Mutating an antibody against a Lamiales knottin

The target is a knottin scorpion toxin-like domain-containing protein from Lamiales.

Target sequence: MKTKHAFALVLFLVFVFACEEAKGRTCESQSFNFRGPCVIDHNCKAVCESEGFTDGDCQGFRRRCFCRKPC

Starting antibody Fv, numbered sequentially along each chain: VH: EVKLEESGGGLVQPGGSMKLSCAASGFDSSSYRMDWVRQSPEKGLEWVAEIATEYHNYATNYAESVKGRFTISRDDSRSVVYLQMNNLKPEDTGIYYCTGDRFGYWGQGTTLTVSS VL: DIVLTQSPASLAVSLGQRATISCRASESVTYDGVSFLNWFQQKAGQPPKFLIYAASYLVSGVPARFSGSGSGTDFSLIIHPVEEDDTAVYFCQQDFSYPITFGGGTKLEIK

Folding the sequences together gives this model.
């Protein structure tokens, strides 16, 4: 009986912890289709959406478009 | 239609405080970096502060002339950006513009006058 | 701080002619072939409007008679042919390094 309660509590805590991580988790990759220097974020975002992502912005000193979505 | 509307400017004495607001509509402002830029006849256009998106942890940067006195913040649930300005100086006088998406969108500006 | 020096401070150009506005940076704003130099237009009583990014790329909706060129420290905004609606002050701006800085502006008038 005590082992069942301890196991259920541990399982619940792991589940709660995993749910919180999943809510914050984002998958990011460089846009395949974006061309030219990335300066204006909404241009990047529009291309990223056409690639099946939910968001994107211009990043880094080389001004590349990176796309992201919940995963 | 994209719209940025600044408010909260006015006349204030040196050493005083003022809080500016920028209400955004017609686009998802929470997806973009937001900036404050000011303009005066003496100094022209002068970048003041930026605030990043939630994805970038709301990171901020400030012009050296305002660091420690000004605080940029945002409330994405209300689509508003703020500029809290403390210990105001005559050289802070100017028109304050809210800008979005790396200066792609600009409001009409709100005027701050710091004078005795 | 990167200082942007514009020239001339003002110019008057006949309708249909070419206007050329210069911007010189105190240090290079180009990295790996990308120039961090932008151009803005400000008409009287209005906020600035974004025209050109990365030295030569037109912002969506900007007429093709606007163009930009340059790299490193020397940049130009070209308006050809000039129209009456182009009466404004033009600013260059760099976002290469903090603090972000603007040029002093160039006033264009149509004579």
């Amino acid at each position: 009986m005590k082992t069942k309660h301890a196991f259920a509590l541990v399982l619940f805590l792991v589940f709660v912890f995993a749910c919180e991580e999943a809510k914050g988790r984002t998958c990011e990759s460089q846009s395949f289709n974006f061309r030219g220097p990335c300066v204006i974020d909404h241009n990047c975002k529009a291309v990223c959406e056409s690639e099946g992502f939910t968001d994107g912005d211009c990043q880094g000193f080389r001004r590349r478009c990176f796309c992201r979505k919940p995963c | 239609e994209v719209k940025l509307e600044e408010s909260g400017g006015g006349l204030v004495q040196p050493g005083g405080s003022m809080k500016l607001s920028c209400a955004a509509s017609g686009f998802d402002s929470s997806s973009y970096r937001m900036d404050w830029v000011r303009q005066s006849p003496e100094k022209g256009l002068e970048w003041v502060a930026e605030i990043a998106t939630e994805y970038h942890n709301y990171a901020t940067n400030y012009a050296e002339s305002v660091k420690g006195r000004f605080t940029i913040s945002r409330d994405d649930s209300r689509s508003v950006v703020y500029l809290q300005m403390n210990n105001l100086k005559p050289e802070d006088t100017g028109i304050y513009y809210c800008t979005g998406d790396r200066f792609g969108y600009w409001g009409q500006g709100t005027t701050l006058t710091v004078s005795s | 701080d990167i200082v942007l020096t514009q020239s001339p401070a003002s110019l008057a150009v006949s309708l249909g002619q070419r206007a050329t506005i210069s911007c010189r940076a105190s240090e290079s704003v180009t990295y790996d072939g990308v120039s961090f130099l932008n151009w803005f237009q400000q008409k009287a009583g209005q906020p600035p409007k974004f025209l050109i990014y990365a030295a030569s790329y037109l912002v969506s909706g900007v007429p093709a008679r606007f163009s930009g060129s340059g790299s490193g420290t020397d940049f130009s905004l070209i308006i050809h042919p000039v129209e009456e609606d182009d009466t404004a002050v033009y600013f260059c701006q760099q976002d290469f390094s903090y603090p972000i800085t603007f040029g002093g502006g160039t006033k264009l008038e149509i004579k």

All structures and binding outcomes here are predictions from modelled interfaces, not measurements.

What happens with H:H56Y in heavy-chain CDR-H2 and L:Y57F in light-chain CDR-L2?

Result: The mutant scores about level with the starting design, which remains the template. H:Tyr56 keeps the histidine's hydrogen bond to target Asp57, leans against that residue and also bonds to Gln59 (residues without a prefix are the target's). L:Phe57 touches Pro37 as the tyrosine did, while L:Val34 loses its contact there.

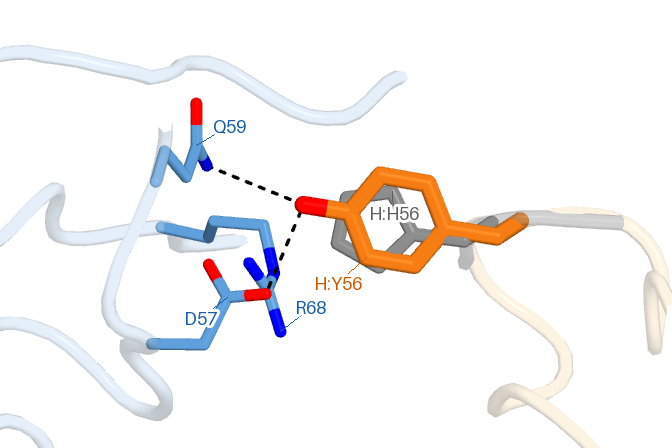
H:H56Y near Asp57, Gln59 and Arg68, with the old side chain gray, the new one orange and target residues blue. Only one of the repeated predictions is pictured each time, with dashes for its possible hydrogen bonds; a bond that most other predictions lack is treated as absent in the text.

How do H:G104A and H:Y105H, both in CDR-H3, fare?

Result: The modelled interaction gets stronger, and this mutant becomes the template. Alanine adds a methyl group that brushes hydrophobic Ile40, where glycine made no steady contact, and H:Asp101 now meets Ile40 too. H:His105 gives up the tyrosine's faint touch on His42. Neither mutation can be credited alone.

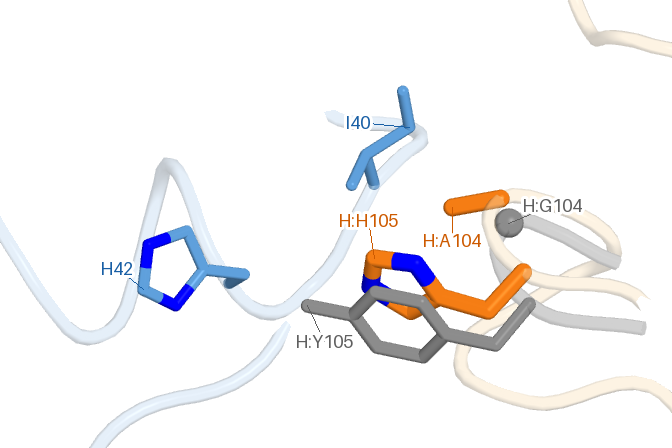
H:G104A and H:Y105H with Ile40 and His42.

What does L:F36S do in CDR-L1?

Result: The mutant is predicted to bind more tightly and is carried forward. The phenylalanine lay against Phe61 and Arg63; serine instead hydrogen-bonds to Arg63, and L:Tyr31 and L:Asp32 settle against Arg62. A small polar side chain may leave this arginine-rich loop more room.

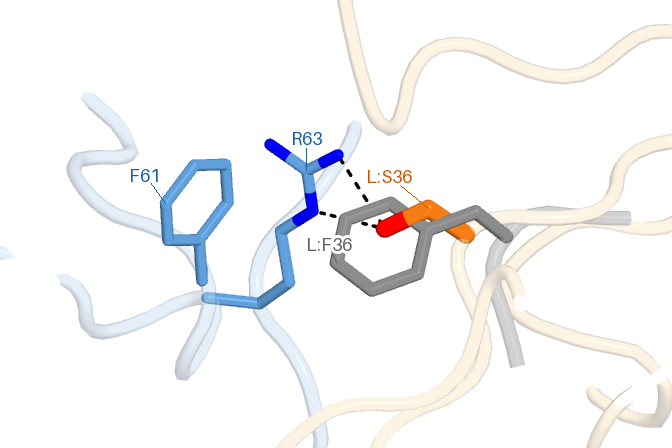
L:F36S beside Phe61 and Arg63.

What about L:Y31D in CDR-L1 with L:F96W in CDR-L3?

Result: The modelled interaction holds steady, so the template stays. L:Asp31 forms a salt bridge with Arg62, which the tyrosine only rested against, but L:Asp32 loses its own bridge, so the charge pair merely moves. Both new residues touch Phe61, as the old ones did.

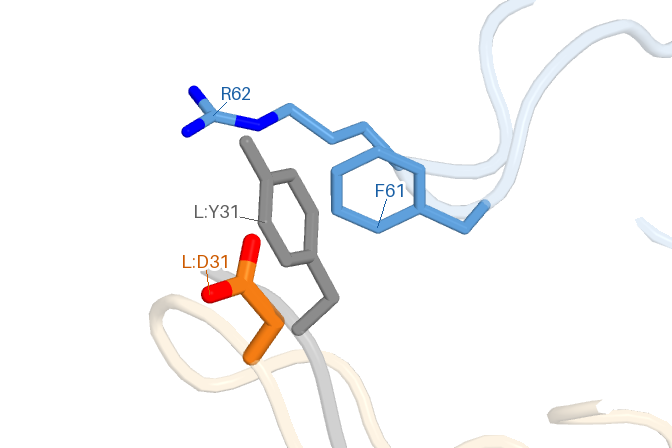
L:Y31D with Phe61 and Arg62.

How does CDR-H2's H:Y55S do alongside CDR-L3's L:D95P?

Result: It scores about the same and is not kept. Serine gives up the tyrosine's contact with Thr26 and hydrogen bond to Glu28, bonding to Arg68 instead. Proline loses the aspartate's salt bridge and backbone bond to Arg63, and L:Ser36 lets go of Arg63 too. New contacts from H:Arg102 to Val39 and Ile40 may compensate.

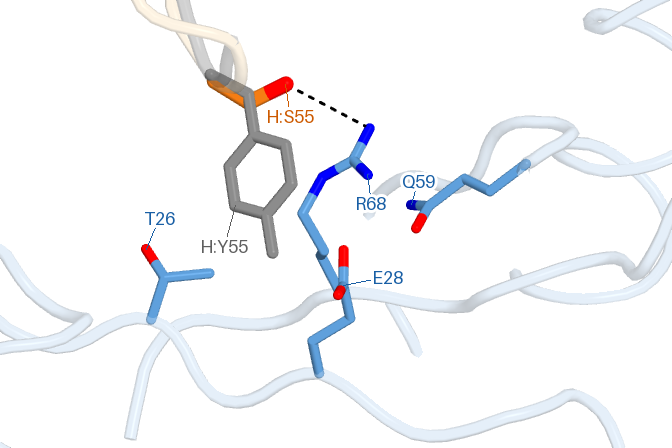
H:Y55S among Thr26, Glu28, Gln59 and Arg68.

What follows from H:D101S in CDR-H3?

Result: Predicted binding is weaker, and the template stands. Serine removes a negative charge near Asp41 and keeps the hydrogen bonds to His42 and the Asp41 and His42 backbone, but no longer fits snugly against them. H:Arg102 also loses its salt bridge to Asp41 and its bond to the Cys58 backbone. The aspartate may therefore help position its neighbour.

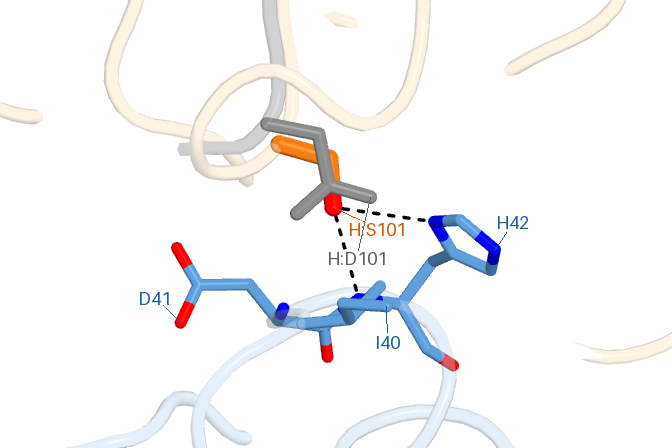
H:D101S near Ile40, Asp41 and His42.

What if H:Y32Q in CDR-H1 accompanies H:D101W?

Result: The mutant scores far below the template and is dropped. H:Tyr32 and H:Asp101 both sat against Asp41 and His42 on the target's helix. The mutant cannot be placed reliably, so its contacts are unknown. Tryptophan's bulk or the lost tyrosine ring could be responsible.

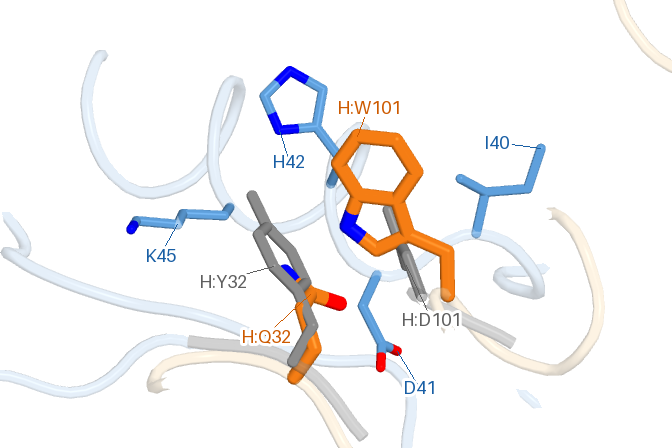
H:D101W and H:Y32Q with Ile40, Asp41, His42 and Lys45.

How does L:F96Y fare by itself?

Result: Predicted binding is essentially unchanged, as is the template. Tyrosine meets Phe61 just as phenylalanine did, and its hydroxyl finds no partner. This position seems to tolerate different aromatic rings.

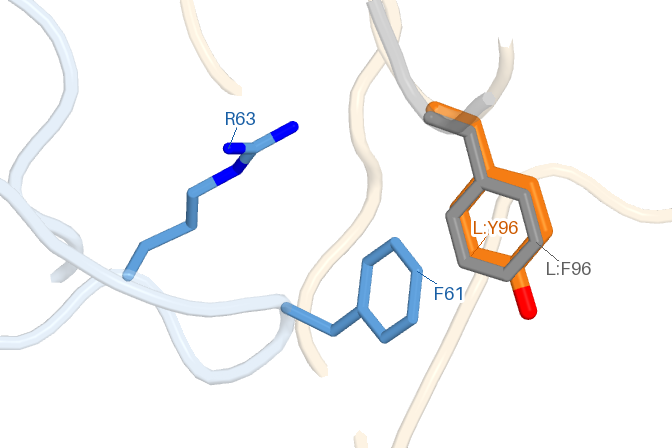
L:F96Y beside Phe61 and Arg63.

What does L:S36Y do?

Result: The modelled interaction gets weaker, so serine stays. Tyrosine trades the hydrogen bond to Arg63 for one to the Phe61 backbone and lies against Arg63, while L:Asp32 loses its close fit with Arg62. Both rings tried here do worse than serine, suggesting that bulk hinders this loop's fit.

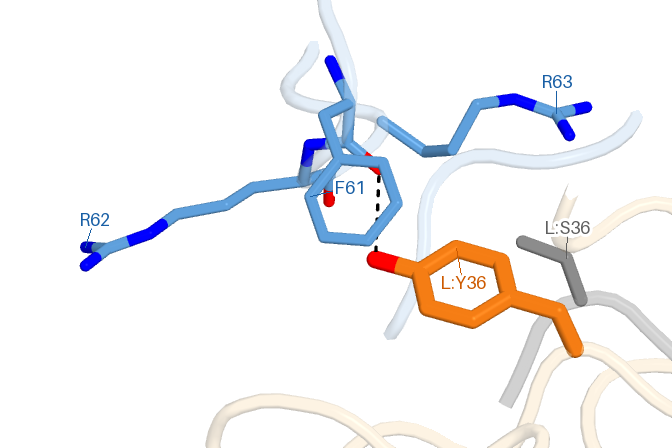
L:S36Y with Phe61, Arg62 and Arg63.

What comes of H:R102V in CDR-H3?

Result: This mutant is predicted to bind far more weakly and is set aside. Arginine formed a salt bridge with Asp41 and reached the Cys58 backbone. Short, uncharged valine does neither, and the antibody adopts a different pose in which the valine's backbone bonds to Arg62. The arginine probably anchors the original arrangement.

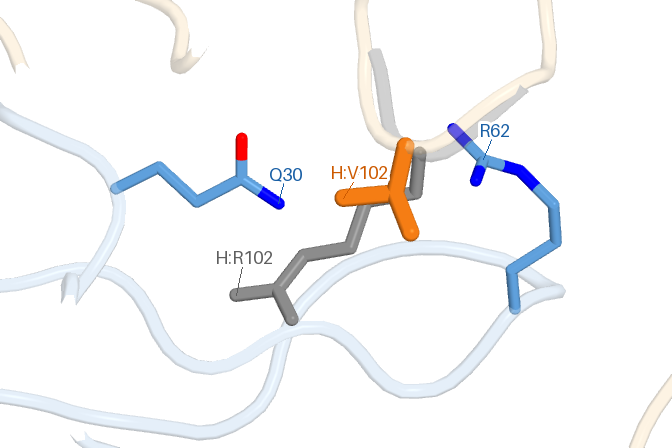
H:R102V with Gln30 and Arg62, the old binder laid onto the new pose.

What happens when H:Y55F is paired with H:H56Y?

Result: The pair scores above the template and replaces it. H:Phe55 loses the hydrogen bond to Glu28 but keeps its ring against Thr26 and Arg68. H:Tyr56 again adds contact with Asp57 and a bond to Gln59. Elsewhere, H:Arg102 gains Val39 and Ile40, and H:Tyr32 reaches Lys45 as H:Ser31 loses its bond there. H:H56Y brought no gain in its earlier pairing, so the benefit may depend on context.

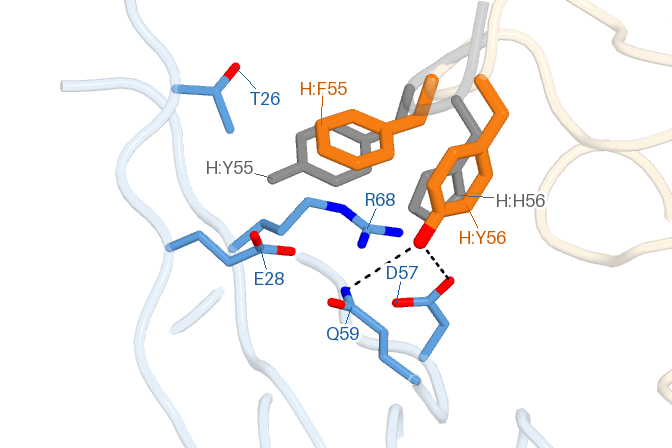
H:Y55F and H:H56Y with Thr26, Glu28, Asp57, Gln59 and Arg68.

How about H:F55Y with the framework mutation L:Y53R?

Result: Predicted binding falls sharply, with no dependable pose, and the template is retained. H:Phe55 lay against Thr26 and Arg68, and L:Tyr53 against Val39. Since earlier templates tolerate H:Tyr55, the likelier cause is a charged arginine facing hydrophobic Val39, though it is not tested alone.

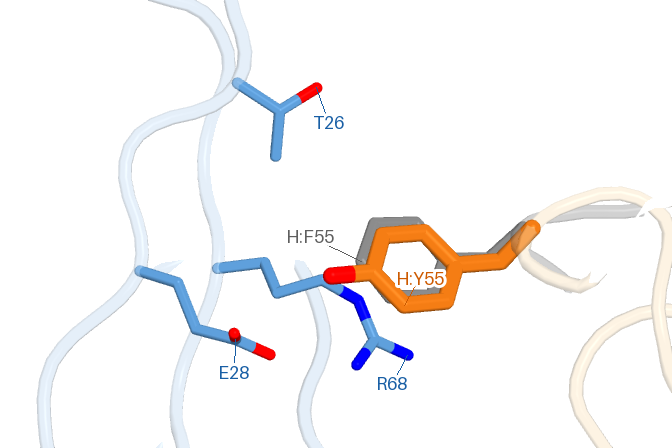
H:F55Y near Thr26, Glu28 and Arg68, the mutant laid onto the earlier design's pose.

What is the effect of H:D101G?

Result: The mutant scores far below the template and is discarded. No reliable pose emerges. Glycine removes the side chain that nestled against Asp41 and His42 and bonded to His42, and it may also loosen CDR-H3. Even serine preserved the hydrogen bonds.

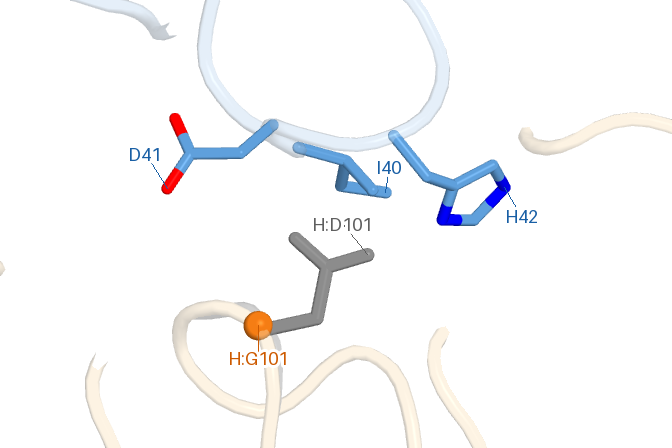
H:D101G near Ile40, Asp41 and His42, the mutant laid onto the earlier design's pose.

What does L:N38P do at the end of CDR-L1?

Result: The modelled interaction gets much weaker, and asparagine stays. It only grazed Val39, and proline makes no steady contact, yet the pose shifts and the heavy chain loses contacts with Val39, His42 and Lys45. Proline may distort the backbone supporting the binding site.

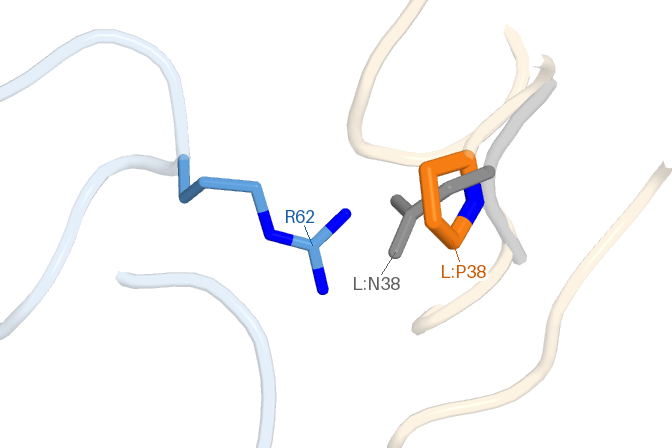
L:N38P with Arg62, the old binder laid onto the new pose.

How do H:A104P and L:Y31L fare together?

Result: They are predicted to bind much more weakly and are not adopted. Proline still touches Ile40, and leucine keeps the tyrosine's contact with Phe61 but not Arg62. H:Asp101 loses its side-chain hold on His42, although H:Tyr32 gains a bond there and H:Arg33 a salt bridge to Asp41. Proline may reshape CDR-H3, but the two effects cannot be separated.

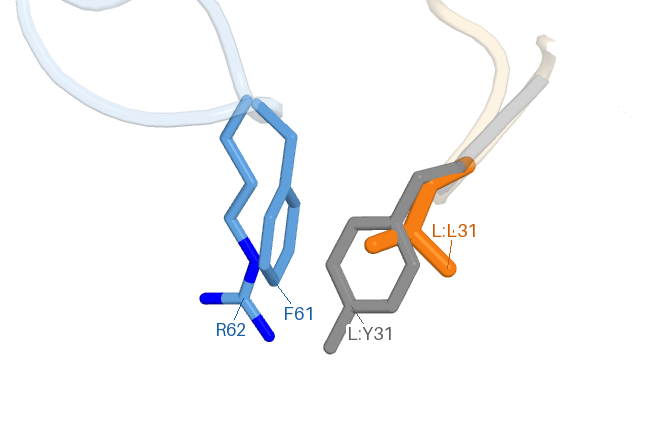
L:Y31L beside Phe61 and Arg62.

The best design overall carries H:Y55F, H:H56Y, H:G104A, H:Y105H and L:F36S. It scores far above the start, with a confidently predicted interface.

Final sequence: VH: EVKLEESGGGLVQPGGSMKLSCAASGFDSSSYRMDWVRQSPEKGLEWVAEIATEFYNYATNYAESVKGRFTISRDDSRSVVYLQMNNLKPEDTGIYYCTGDRFAHWGQGTTLTVSS VL: DIVLTQSPASLAVSLGQRATISCRASESVTYDGVSSLNWFQQKAGQPPKFLIYAASYLVSGVPARFSGSGSGTDFSLIIHPVEEDDTAVYFCQQDFSYPITFGGGTKLEIK

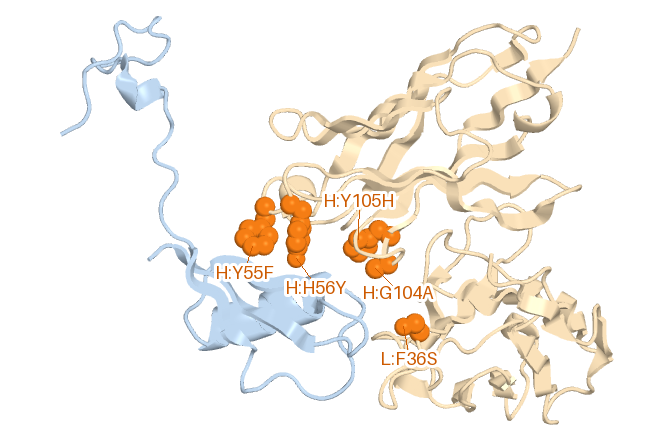
The final complex, with the target pale blue, the binder pale orange and side chains that differ from the start as orange spheres.

The predictions favor an interface centred on Asp41 and His42, held by aspartate at H:101 and a long, positive arginine at H:102, with H:Tyr32 alongside. On the target's strands, they favor phenylalanine at H:55 against Thr26 and Arg68, paired with tyrosine at H:56 bonding to Asp57 and Gln59. Hydrophobic Pro37, Val39 and Ile40 are met by nonpolar or aromatic side chains, including H:Ala104 and L:Tyr53. The loop from Phe61 to Arg63 suits small, polar serine at L:36, an aromatic ring at L:96 and an acidic partner for Arg62.

They argue against replacing H:Asp101 or H:Arg102, bulky rings at L:36 and proline at L:38. Arginine at L:53 and proline at H:104 also look risky, although each is tried only in a pair.